# Mutating an antibody Fv against the toxin RelE

The starting design is an antibody Fv modelled against the bacterial addiction module toxin RelE.

Target: MLTRPITIAETQSFARAAARIWSEEELAALIDHLAHNPEDGDVIPGAGGVRKLRWGKAGVGKRGGARVIYFYYRQDCPLYLLLAYAKAQASDLSADEKKAVAGFAAIIKGAADT

Starting design: VH: QVQLQESGPGLVKPSETLSLTCTVSGFSISDGAWHWVRQAPGKGLEWLGVIFFLGLLFYNTPFTSRLTISVDTSKNQFSLKLSSVTAADTAVYYCARSDVSLELHWGQGTLVTVSS VL: EIVLTQSPDFQSVTPKEKVTITCRASQSVGKRLHWYQQKPDQSPKLLIKHATKAASGIPSRFSGSGSGTDFTLTINSLEAEDAATYYCQQTTLARWTFGQGTKLEIK

Predicted structure:
Amino acid sequence: MLTRPITIAETQSFARAAARIWSEEELAALIDHLAHNPEDGDVIPGAGGVRKLRWGKAGVGKRGGARVIYFYYRQDCPLYLLLAYAKAQASDLSADEKKAVAGFAAIIKGAADT
Amino acid sequence: QVQLQESGPGLVKPSETLSLTCTVSGFSISDGAWHWVRQAPGKGLEWLGVIFFLGLLFYNTPFTSRLTISVDTSKNQFSLKLSSVTAADTAVYYCARSDVSLELHWGQGTLVTVSS
Amino acid sequence: EIVLTQSPDFQSVTPKEKVTITCRASQSVGKRLHWYQQKPDQSPKLLIKHATKAASGIPSRFSGSGSGTDFTLTINSLEAEDAATYYCQQTTLARWTFGQGTKLEIK
Repeated sequence: MLTRPITIAETQSFARAAARIWSEEELAALIDHLAHNPEDGDVIPGAGGVRKLRWGKAGVGKRGGARVIYFYYRQDCPLYLLLAYAKAQASDLSADEKKAVAGFAAIIKGAADT
Repeated sequence: QVQLQESGPGLVKPSETLSLTCTVSGFSISDGAWHWVRQAPGKGLEWLGVIFFLGLLFYNTPFTSRLTISVDTSKNQFSLKLSSVTAADTAVYYCARSDVSLELHWGQGTLVTVSS
Repeated sequence: EIVLTQSPDFQSVTPKEKVTITCRASQSVGKRLHWYQQKPDQSPKLLIKHATKAASGIPSRFSGSGSGTDFTLTINSLEAEDAATYYCQQTTLARWTFGQGTKLEIK
């Protein structure tokens, strides 16, 4: 009675930032975690349902780690890893970043609902 | 009706950068998903990449190191740059828009030949 | 990456025959699969969207079926103008892909 793991898709922006932030092992653990816990991240207000999750770096606790920006709509859709940034860039998403991720989420929702 | 027209040089030398522009009318470039697709002579369609809402980029895996997609909102255009070209990059290049159904609405296509 | 494999690669066909083209996905794409027709020197034209829904203006002889990994485009009573190359396309992941194409020629 196991549910299927969710398919994970990455943007170019996410992939490059993640390579600087996490080891291969840490990134694999993040992907596995989100595949089984897709709603673990907090919904970002004004971003169309896009979520933010804190994820640890080597030698740093979960609270001191980096941030993952992602979109998950439902089980038959991929979970999209959109952006990543280290805690040193601790400001919230810019207005332009919010518009981009919200626009992406709207397209994915529209495609899924048709 | 959205209209898409590719433009740029039809001939590019090996090792140089292929550069194309797609001019969009009928829709704002800031609203939508904008694609490049190519087709080598006698071959199938190959999706190159997309830019969503001026910010989110997805590139087809073989092109991640050579491909740049960019947008000029003031001209309602988006562009393709493909660096370090070889004869294998000779193709008809199409720009396209996808709507919420994610189906593609295609431009006319433009042939780019990579030759000395 | 989701690979789409079409069958056959090529078929020589007689007018008025029924033609079946298949597309198999390496992973489930649900109904997020579309069929395009491309005639020589033309842009691709959308035939079937979301596996089964004909696009506006498409003749009733074209139909699509399937879901998940196995899809079929059917042309009932082929006409001479249907000589073209046919592609399936998936839109489930951000990295979209096309099948390799199926070329139909008239005998």

Numbering is sequential along each chain, not by an antibody scheme. Binder residues are marked VH or VL, and unmarked residues belong to the target.

In CDR-H2, VH Phe52, VH Leu56 and VH Phe58 gather around target Phe104, while VH Leu57 and VH Tyr59 meet Gln12. CDR-H3 lies against helical Ile107 and Ala111, and VL reaches Pro78, Tyr80 and Ala112. All structures and binding outcomes here are predicted, not measured.

## 1. VH p.Phe52Leu

Q: VH Phe52 rests against Phe104 and Ile107. Is the leucine mutant predicted to bind less well than the starting design?

A: No, about as well, and the starting design remains the running best. Leucine keeps Phe104 but loses Ile107, while VH Leu57 gains packing against Gln12. A smaller hydrophobic side chain seems adequate here.

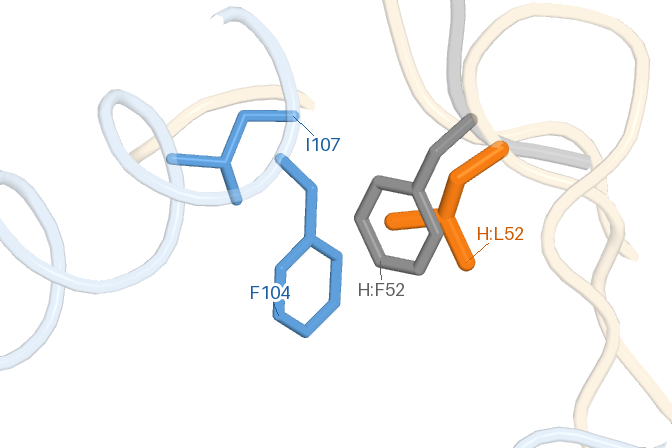
VH p.Phe52Leu beside Phe104 and Ile107, with the old side chain gray, the new one orange and target residues blue. Only one of the repeated predictions is pictured each time, with dashes for its possible hydrogen bonds; the text goes by what most predictions agree on, which may be fewer bonds.

## 2. VL p.Arg32Tyr

Q: VL Arg32, in CDR-L1, lies against Ala112. Is the tyrosine version a better predicted binder than the running best?

A: Yes, and it becomes the running best. Tyrosine only grazes Cys77, Ala111 and Ala112, and VH Leu102 loses Ile107, so the contacts do not explain the gain. An uncharged ring may suit this largely nonpolar patch.

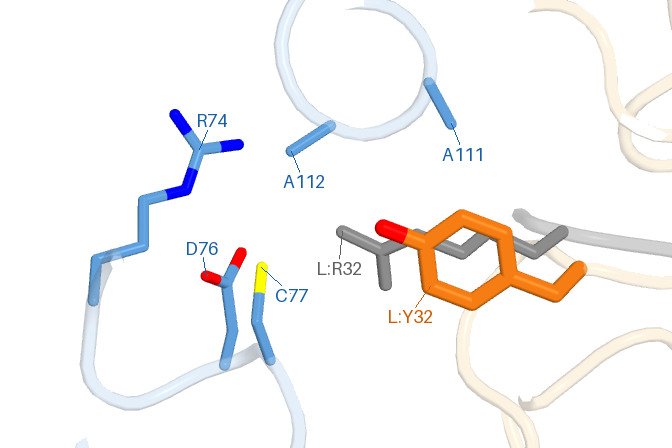
VL p.Arg32Tyr with Cys77, Ala111 and Ala112.

## 3. VH p.Phe52Trp and VH p.Leu57His

Q: VH Phe52 contacts Phe104 and Ile107, and VH Leu57 shares a backbone-to-backbone hydrogen bond with Gln12. Is modelled binding tighter or looser after both mutations?

A: Looser, so the running best stands. No reliable pose emerges. Tryptophan's bulk or histidine's polarity could be responsible, but their effects cannot be separated.

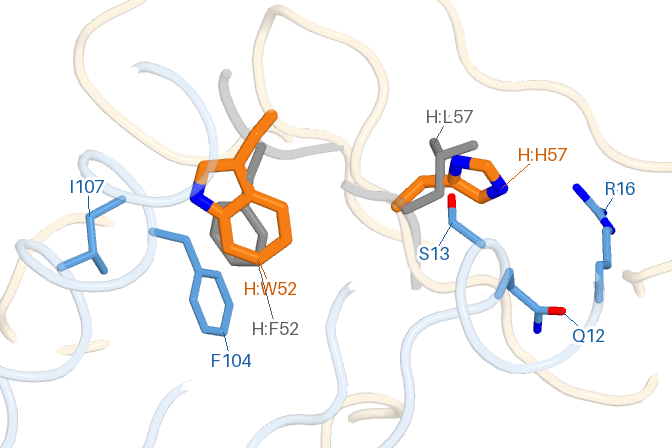
VH p.Leu57His and VH p.Phe52Trp with Gln12, Arg16, Phe104 and Ile107.

## 4. VH p.Phe52Tyr and VL p.Thr92Phe

Q: VH Phe52 sits on Phe104 and Ile107, while VL Thr92, in CDR-L3, has no stable contact in the running best. True or false: these mutations strengthen predicted binding.

A: True, by a large margin, and both are carried forward. VH Tyr52 keeps both partners, and VL Phe92 reaches Thr7 and Pro78. VH Leu56 also gains Thr11, and VH Val100 gains Ile107. Aromatic rings pack well against proline, a plausible contribution, though neither mutation is tested alone.

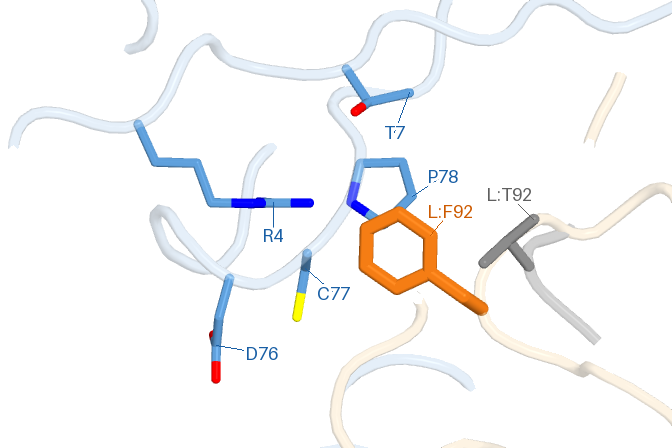
VL p.Thr92Phe with Arg4, Thr7, Cys77 and Pro78.

## 5. VH p.Asp31Lys and VH p.Leu54Ser

Q: VH Asp31, in CDR-H1, brushes Lys99, and VH Leu54 has no consistent partner. Are these mutations predicted to be favourable for binding?

A: No, strongly unfavourable, and neither is kept. The mutant cannot be placed with confidence. The new lysine may repel Lys99, or serine may unsettle CDR-H2.

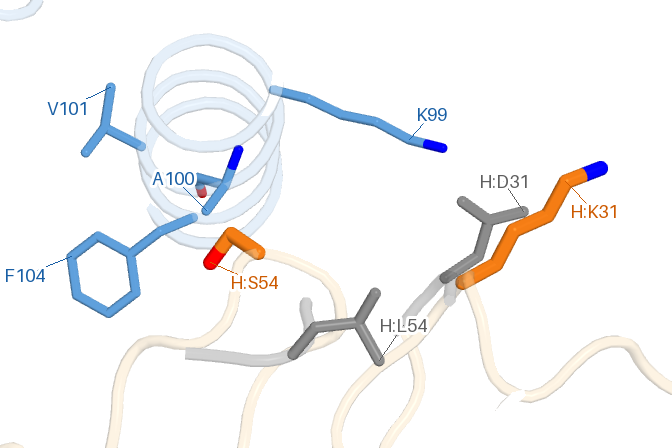
VH p.Leu54Ser and VH p.Asp31Lys, overlaid on the earlier design's pose, with Lys99, Ala100 and Phe104.

## 6. VH p.Tyr52Trp and VL p.Tyr32Glu

Q: VH Tyr52 covers Phe104 and Ile107, and VL Tyr32 now rests on Ala111 and Ala112. Would one anticipate weaker binding from this mutant?

A: Yes, much weaker binding is predicted, and the running best stays. Tryptophan retains both contacts, while glutamate keeps only Ala111. VH Val100 loses Gly110, and VL Lys31 loses its hydrogen bond to the Thr114 backbone. A new salt bridge from VH Asp31 to Lys99 and contact between VH Leu56 and Leu82 do not compensate. Charge beside the alanines may be costly, as may the larger ring.

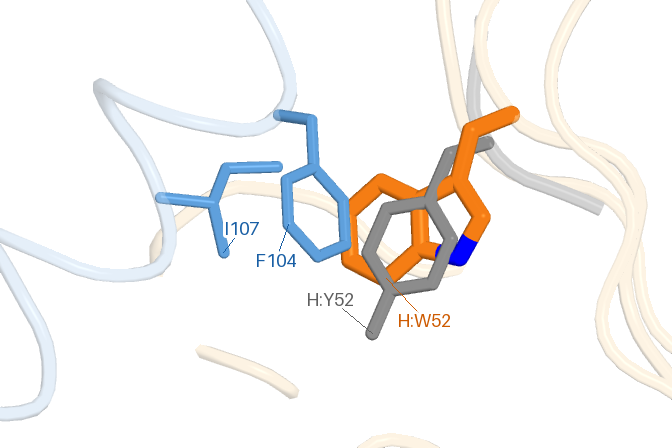
VH p.Tyr52Trp with Phe104 and Ile107.

## 7. VH p.Phe58Met

Q: VH Phe58 nestles among Glu10, Thr11, Tyr80 and Phe104. Is the methionine mutant predicted to bind less well than the running best?

A: Yes, far less well, and it is dropped. There is no dependable pose to inspect. The rigid ring probably bridges the target's strands and helix in a way that flexible methionine cannot.

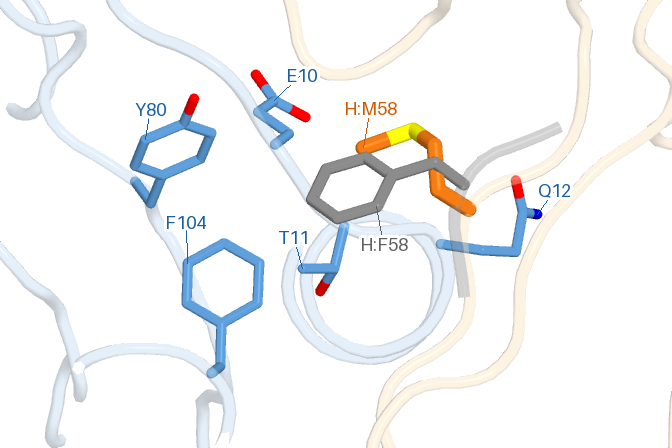
VH p.Phe58Met with Glu10, Thr11, Tyr80 and Phe104.

## 8. VH p.Tyr59Ser and VL p.Phe92Asn

Q: VH Tyr59 leans on Gln12, and VL Phe92 on Thr7 and Pro78. Is this mutant computed to be a better binder than the running best?

A: No, a much poorer one, so it is set aside. Neither new residue holds a lasting contact, and VH Phe53 loses Ala100, Gly103 and Phe104. Replacing two rings with small polar groups likely removes too much packing surface.

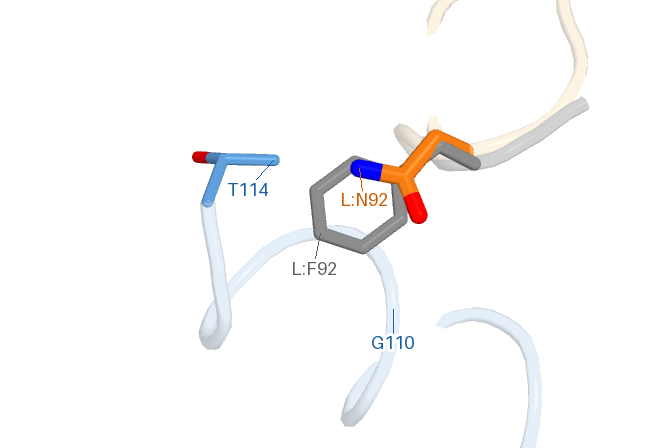
VL p.Phe92Asn, with the old binder overlaid on the new pose and Gly110 and Thr114 drawn.

## 9. VH p.Tyr59Thr and VL p.Tyr32His

Q: VH Tyr59 contacts Gln12, and VL Tyr32 contacts Ala111 and Ala112. Tighter or looser predicted binding after these mutations?

A: Far looser, leaving the running best unchanged. Threonine only skims Gln12, as histidine does Ala111. VH Thr64 gains a backbone hydrogen bond to Gln12, but VH Phe53 loses Phe104, VH Leu56 loses Thr11 and VH Val100 loses Ile107. Together, the smaller side chains seem to loosen the wider interface.

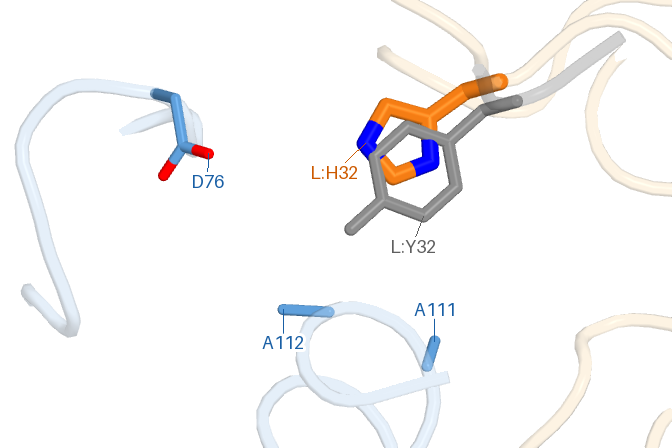
VL p.Tyr32His with Asp76, Ala111 and Ala112.

## 10. VL p.Phe92Met

Q: VL Phe92 lies against Thr7 and Pro78. True or false: methionine here strengthens modelled binding.

A: False; predicted binding is much weaker, and phenylalanine stays. The mutant has no trustworthy pose. The result suggests that these target loops need the ring's shape as well as its hydrophobicity.

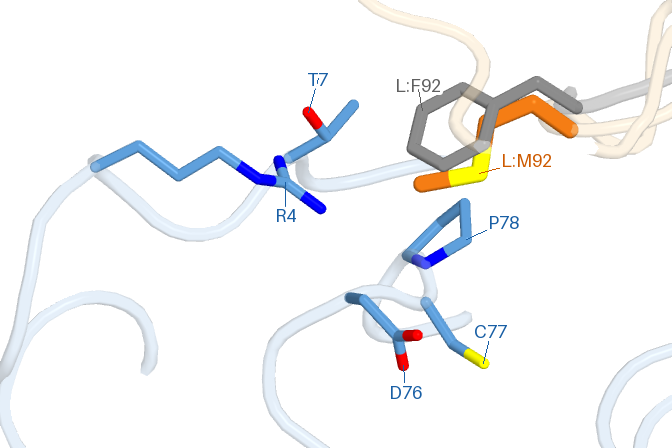
VL p.Phe92Met with Arg4, Thr7, Cys77 and Pro78.

## 11. VL p.Leu93Asn

Q: VL Leu93, in CDR-L3, touches Pro78. Is asparagine a favourable change for predicted binding?

A: Yes, and this mutant becomes the running best. Asparagine makes only glancing contact with Thr7, Ala9, Pro78 and Tyr80, which leaves the gain unexplained. A polar side chain may simply be easier to accommodate here.

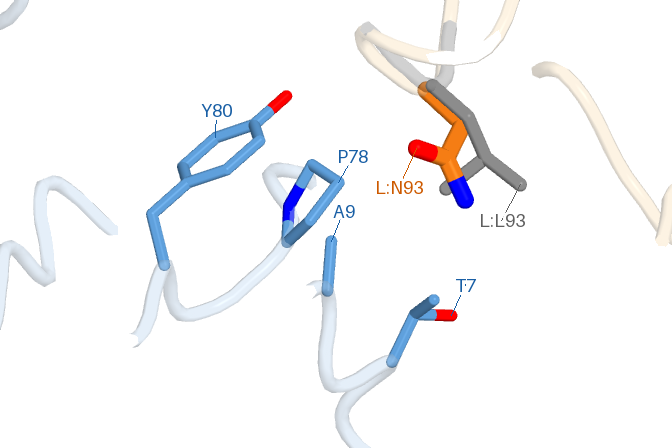
VL p.Leu93Asn with Thr7, Ala9, Pro78 and Tyr80.

## 12. VH p.Gly32Ala and VH p.Tyr59Arg

Q: VH Gly32, in CDR-H1, just reaches Ile107, and VH Tyr59 rests on Gln12. Would one expect this mutant to bind less well than the running best?

A: Yes, far weaker binding is expected, and neither mutation is kept. The pose is uncertain. The added methyl group may crowd CDR-H1, or arginine may be a poor substitute for the ring against Gln12.

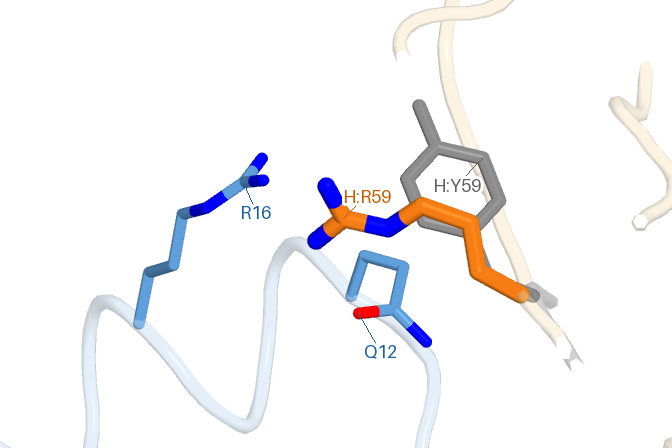
VH p.Tyr59Arg, overlaid on the earlier design's pose, with Gln12 and Arg16.

## 13. VH p.Tyr52Arg and VH p.Tyr59Arg

Q: VH Tyr52 meets Phe104 and Ile107, and VH Tyr59 meets Gln12. Is the double arginine mutant predicted to bind less well than the running best?

A: Yes, far less well, and it is discarded. No convincing pose is found. Burying a charge against Phe104 and Ile107 is probably costly, although losing VH Tyr59 could suffice.

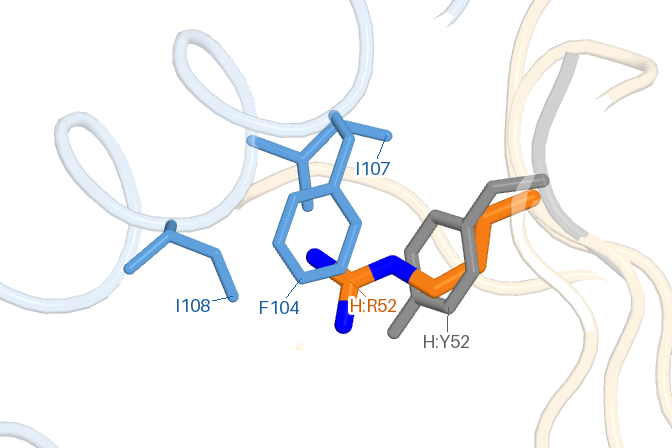
VH p.Tyr52Arg, overlaid on the earlier design's pose, with Phe104, Ile107 and Ile108.

## 14. VH p.Leu56Ile and VL p.Gly30Val

Q: VH Leu56 now sits against Ala100, Val101 and Phe104, while VL Gly30, in CDR-L1, has no regular contact. Is this version a better predicted binder than the running best?

A: Yes, and both mutations are carried forward. Isoleucine keeps Ala100 and Phe104, and valine reaches Asp76, although VL Lys31 loses its hydrogen bond to the Thr114 backbone. The gain could reflect the added loop contact, isoleucine's fit on the helix, or both.

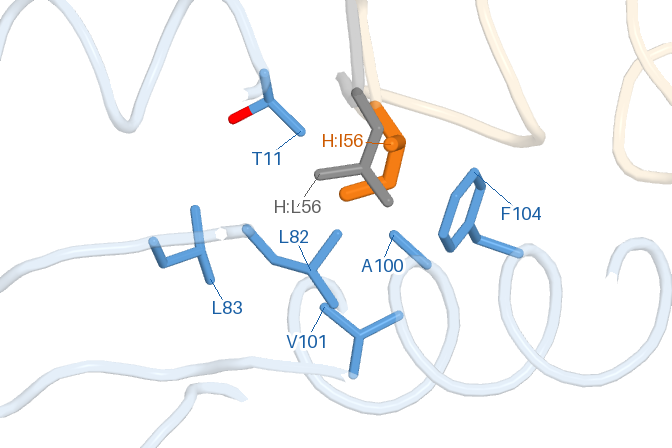
VH p.Leu56Ile with Ala100, Val101 and Phe104.

## 15. VL p.Phe92Trp

Q: VL Phe92 now fits among Arg4, Thr7, Cys77 and Pro78. Tighter or looser computed binding with tryptophan?

A: Much looser, so phenylalanine remains. Tryptophan hydrogen-bonds to Thr7 and contacts Thr7, Asp76, Cys77 and Pro78, but not Arg4. VL Lys31 regains its bond to Thr114, yet VL Val30 loses Asp76, VL Tyr32 loses Ala112 and VL Ala94 loses its backbone hydrogen bond to Tyr80. The larger ring appears to fit at its neighbours' expense.

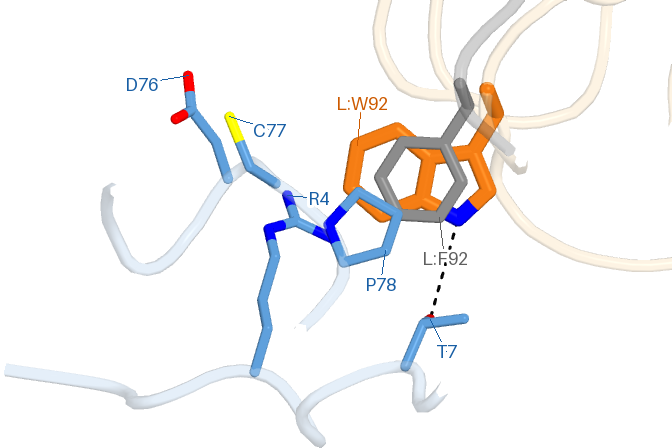
VL p.Phe92Trp with Arg4, Thr7, Asp76, Cys77 and Pro78.

## 16. VH p.Leu57Glu and VH p.Val100Pro

Q: VH Leu57 holds Gln12 through packing and a backbone hydrogen bond, and VH Val100, in CDR-H3, lies on Gly110. True or false: these mutations strengthen predicted binding.

A: False; it weakens, and the running best stands. Glutamate preserves both Gln12 interactions and VH Phe58 gains Ala9, but proline only grazes Gly110, Ala111 and Thr114. Proline may constrain CDR-H3 awkwardly, though a cost from the new charge is also possible.

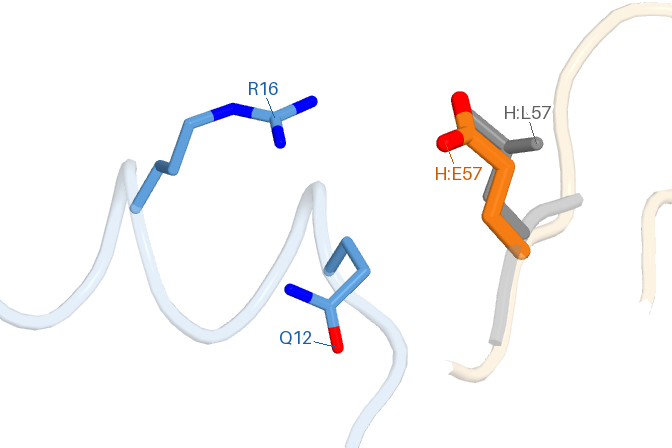
VH p.Leu57Glu with Gln12 and Arg16.

## 17. VH p.Tyr59Gln

Q: VH Tyr59 lies against Gln12 and now also hydrogen-bonds to it through its own backbone. Is glutamine predicted to be favourable for binding?

A: No, strongly unfavourable, and tyrosine is retained. Glutamine still contacts Gln12 but loses the hydrogen bond, and VL Ala94 loses its bond to Tyr80. VL Lys31 gains hydrogen bonds to the Ala112 and Thr114 backbones. The ring may help set how the whole Fv sits.

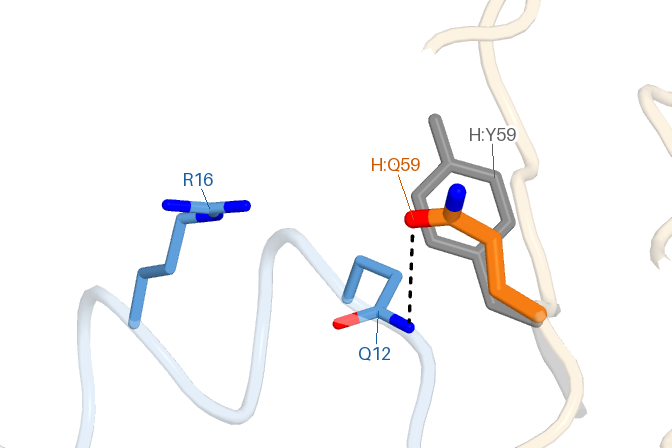
VH p.Tyr59Gln with Gln12 and Arg16.

## What RelE wants from a binder

The overall best is mutant 14, predicted to bind far better than the start and modelled with a confident interface. It carries VH p.Phe52Tyr, VH p.Leu56Ile, VL p.Gly30Val, VL p.Arg32Tyr, VL p.Thr92Phe and VL p.Leu93Asn.

Final design: VH: QVQLQESGPGLVKPSETLSLTCTVSGFSISDGAWHWVRQAPGKGLEWLGVIYFLGILFYNTPFTSRLTISVDTSKNQFSLKLSSVTAADTAVYYCARSDVSLELHWGQGTLVTVSS VL: EIVLTQSPDFQSVTPKEKVTITCRASQSVVKYLHWYQQKPDQSPKLLIKHATKAASGIPSRFSGSGSGTDFTLTINSLEAEDAATYYCQQTFNARWTFGQGTKLEIK

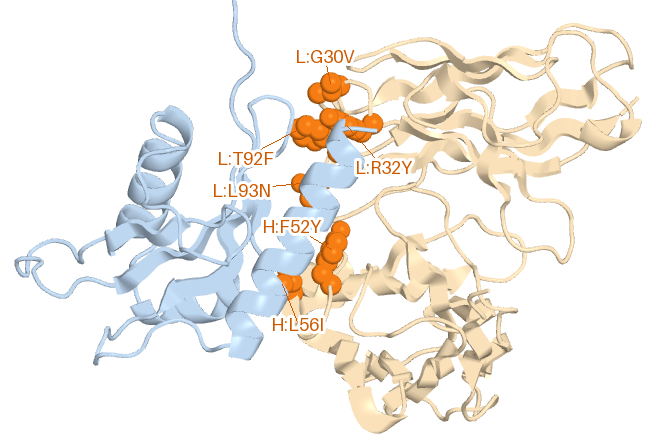
The final complex, with the target pale blue, the binder pale orange and side chains that differ from the start as orange spheres.

The predictions most clearly favour three aromatic residues: VH Phe58 between the target's strands and Phe104, VH Tyr59 against Gln12, and VL Phe92 against Thr7 and Pro78. Single mutations also support VL Tyr32 near Ala112 and polar VL Asn93.

Around Phe104, they favour hydrophobic packing from VH Tyr52 and VH Ile56, with some latitude at VH position 52. These two residues and VL Val30 arrive in paired mutations, so their individual value is unknown. Hydrogen bonds complete the modelled interface, including VH Leu57 to Gln12, VL Ala94 to Tyr80, VL Arg95 to Glu10 and Gln12, and VL Lys53 to Thr114.

The predictions argue against replacing the three key rings with flexible or polar side chains, or enlarging VL Phe92 to tryptophan. Paired mutations also cast doubt on tryptophan or arginine at VH position 52 and glutamate or histidine at VL position 32. Overall, they favour rings that fit their sites while leaving neighbouring contacts intact.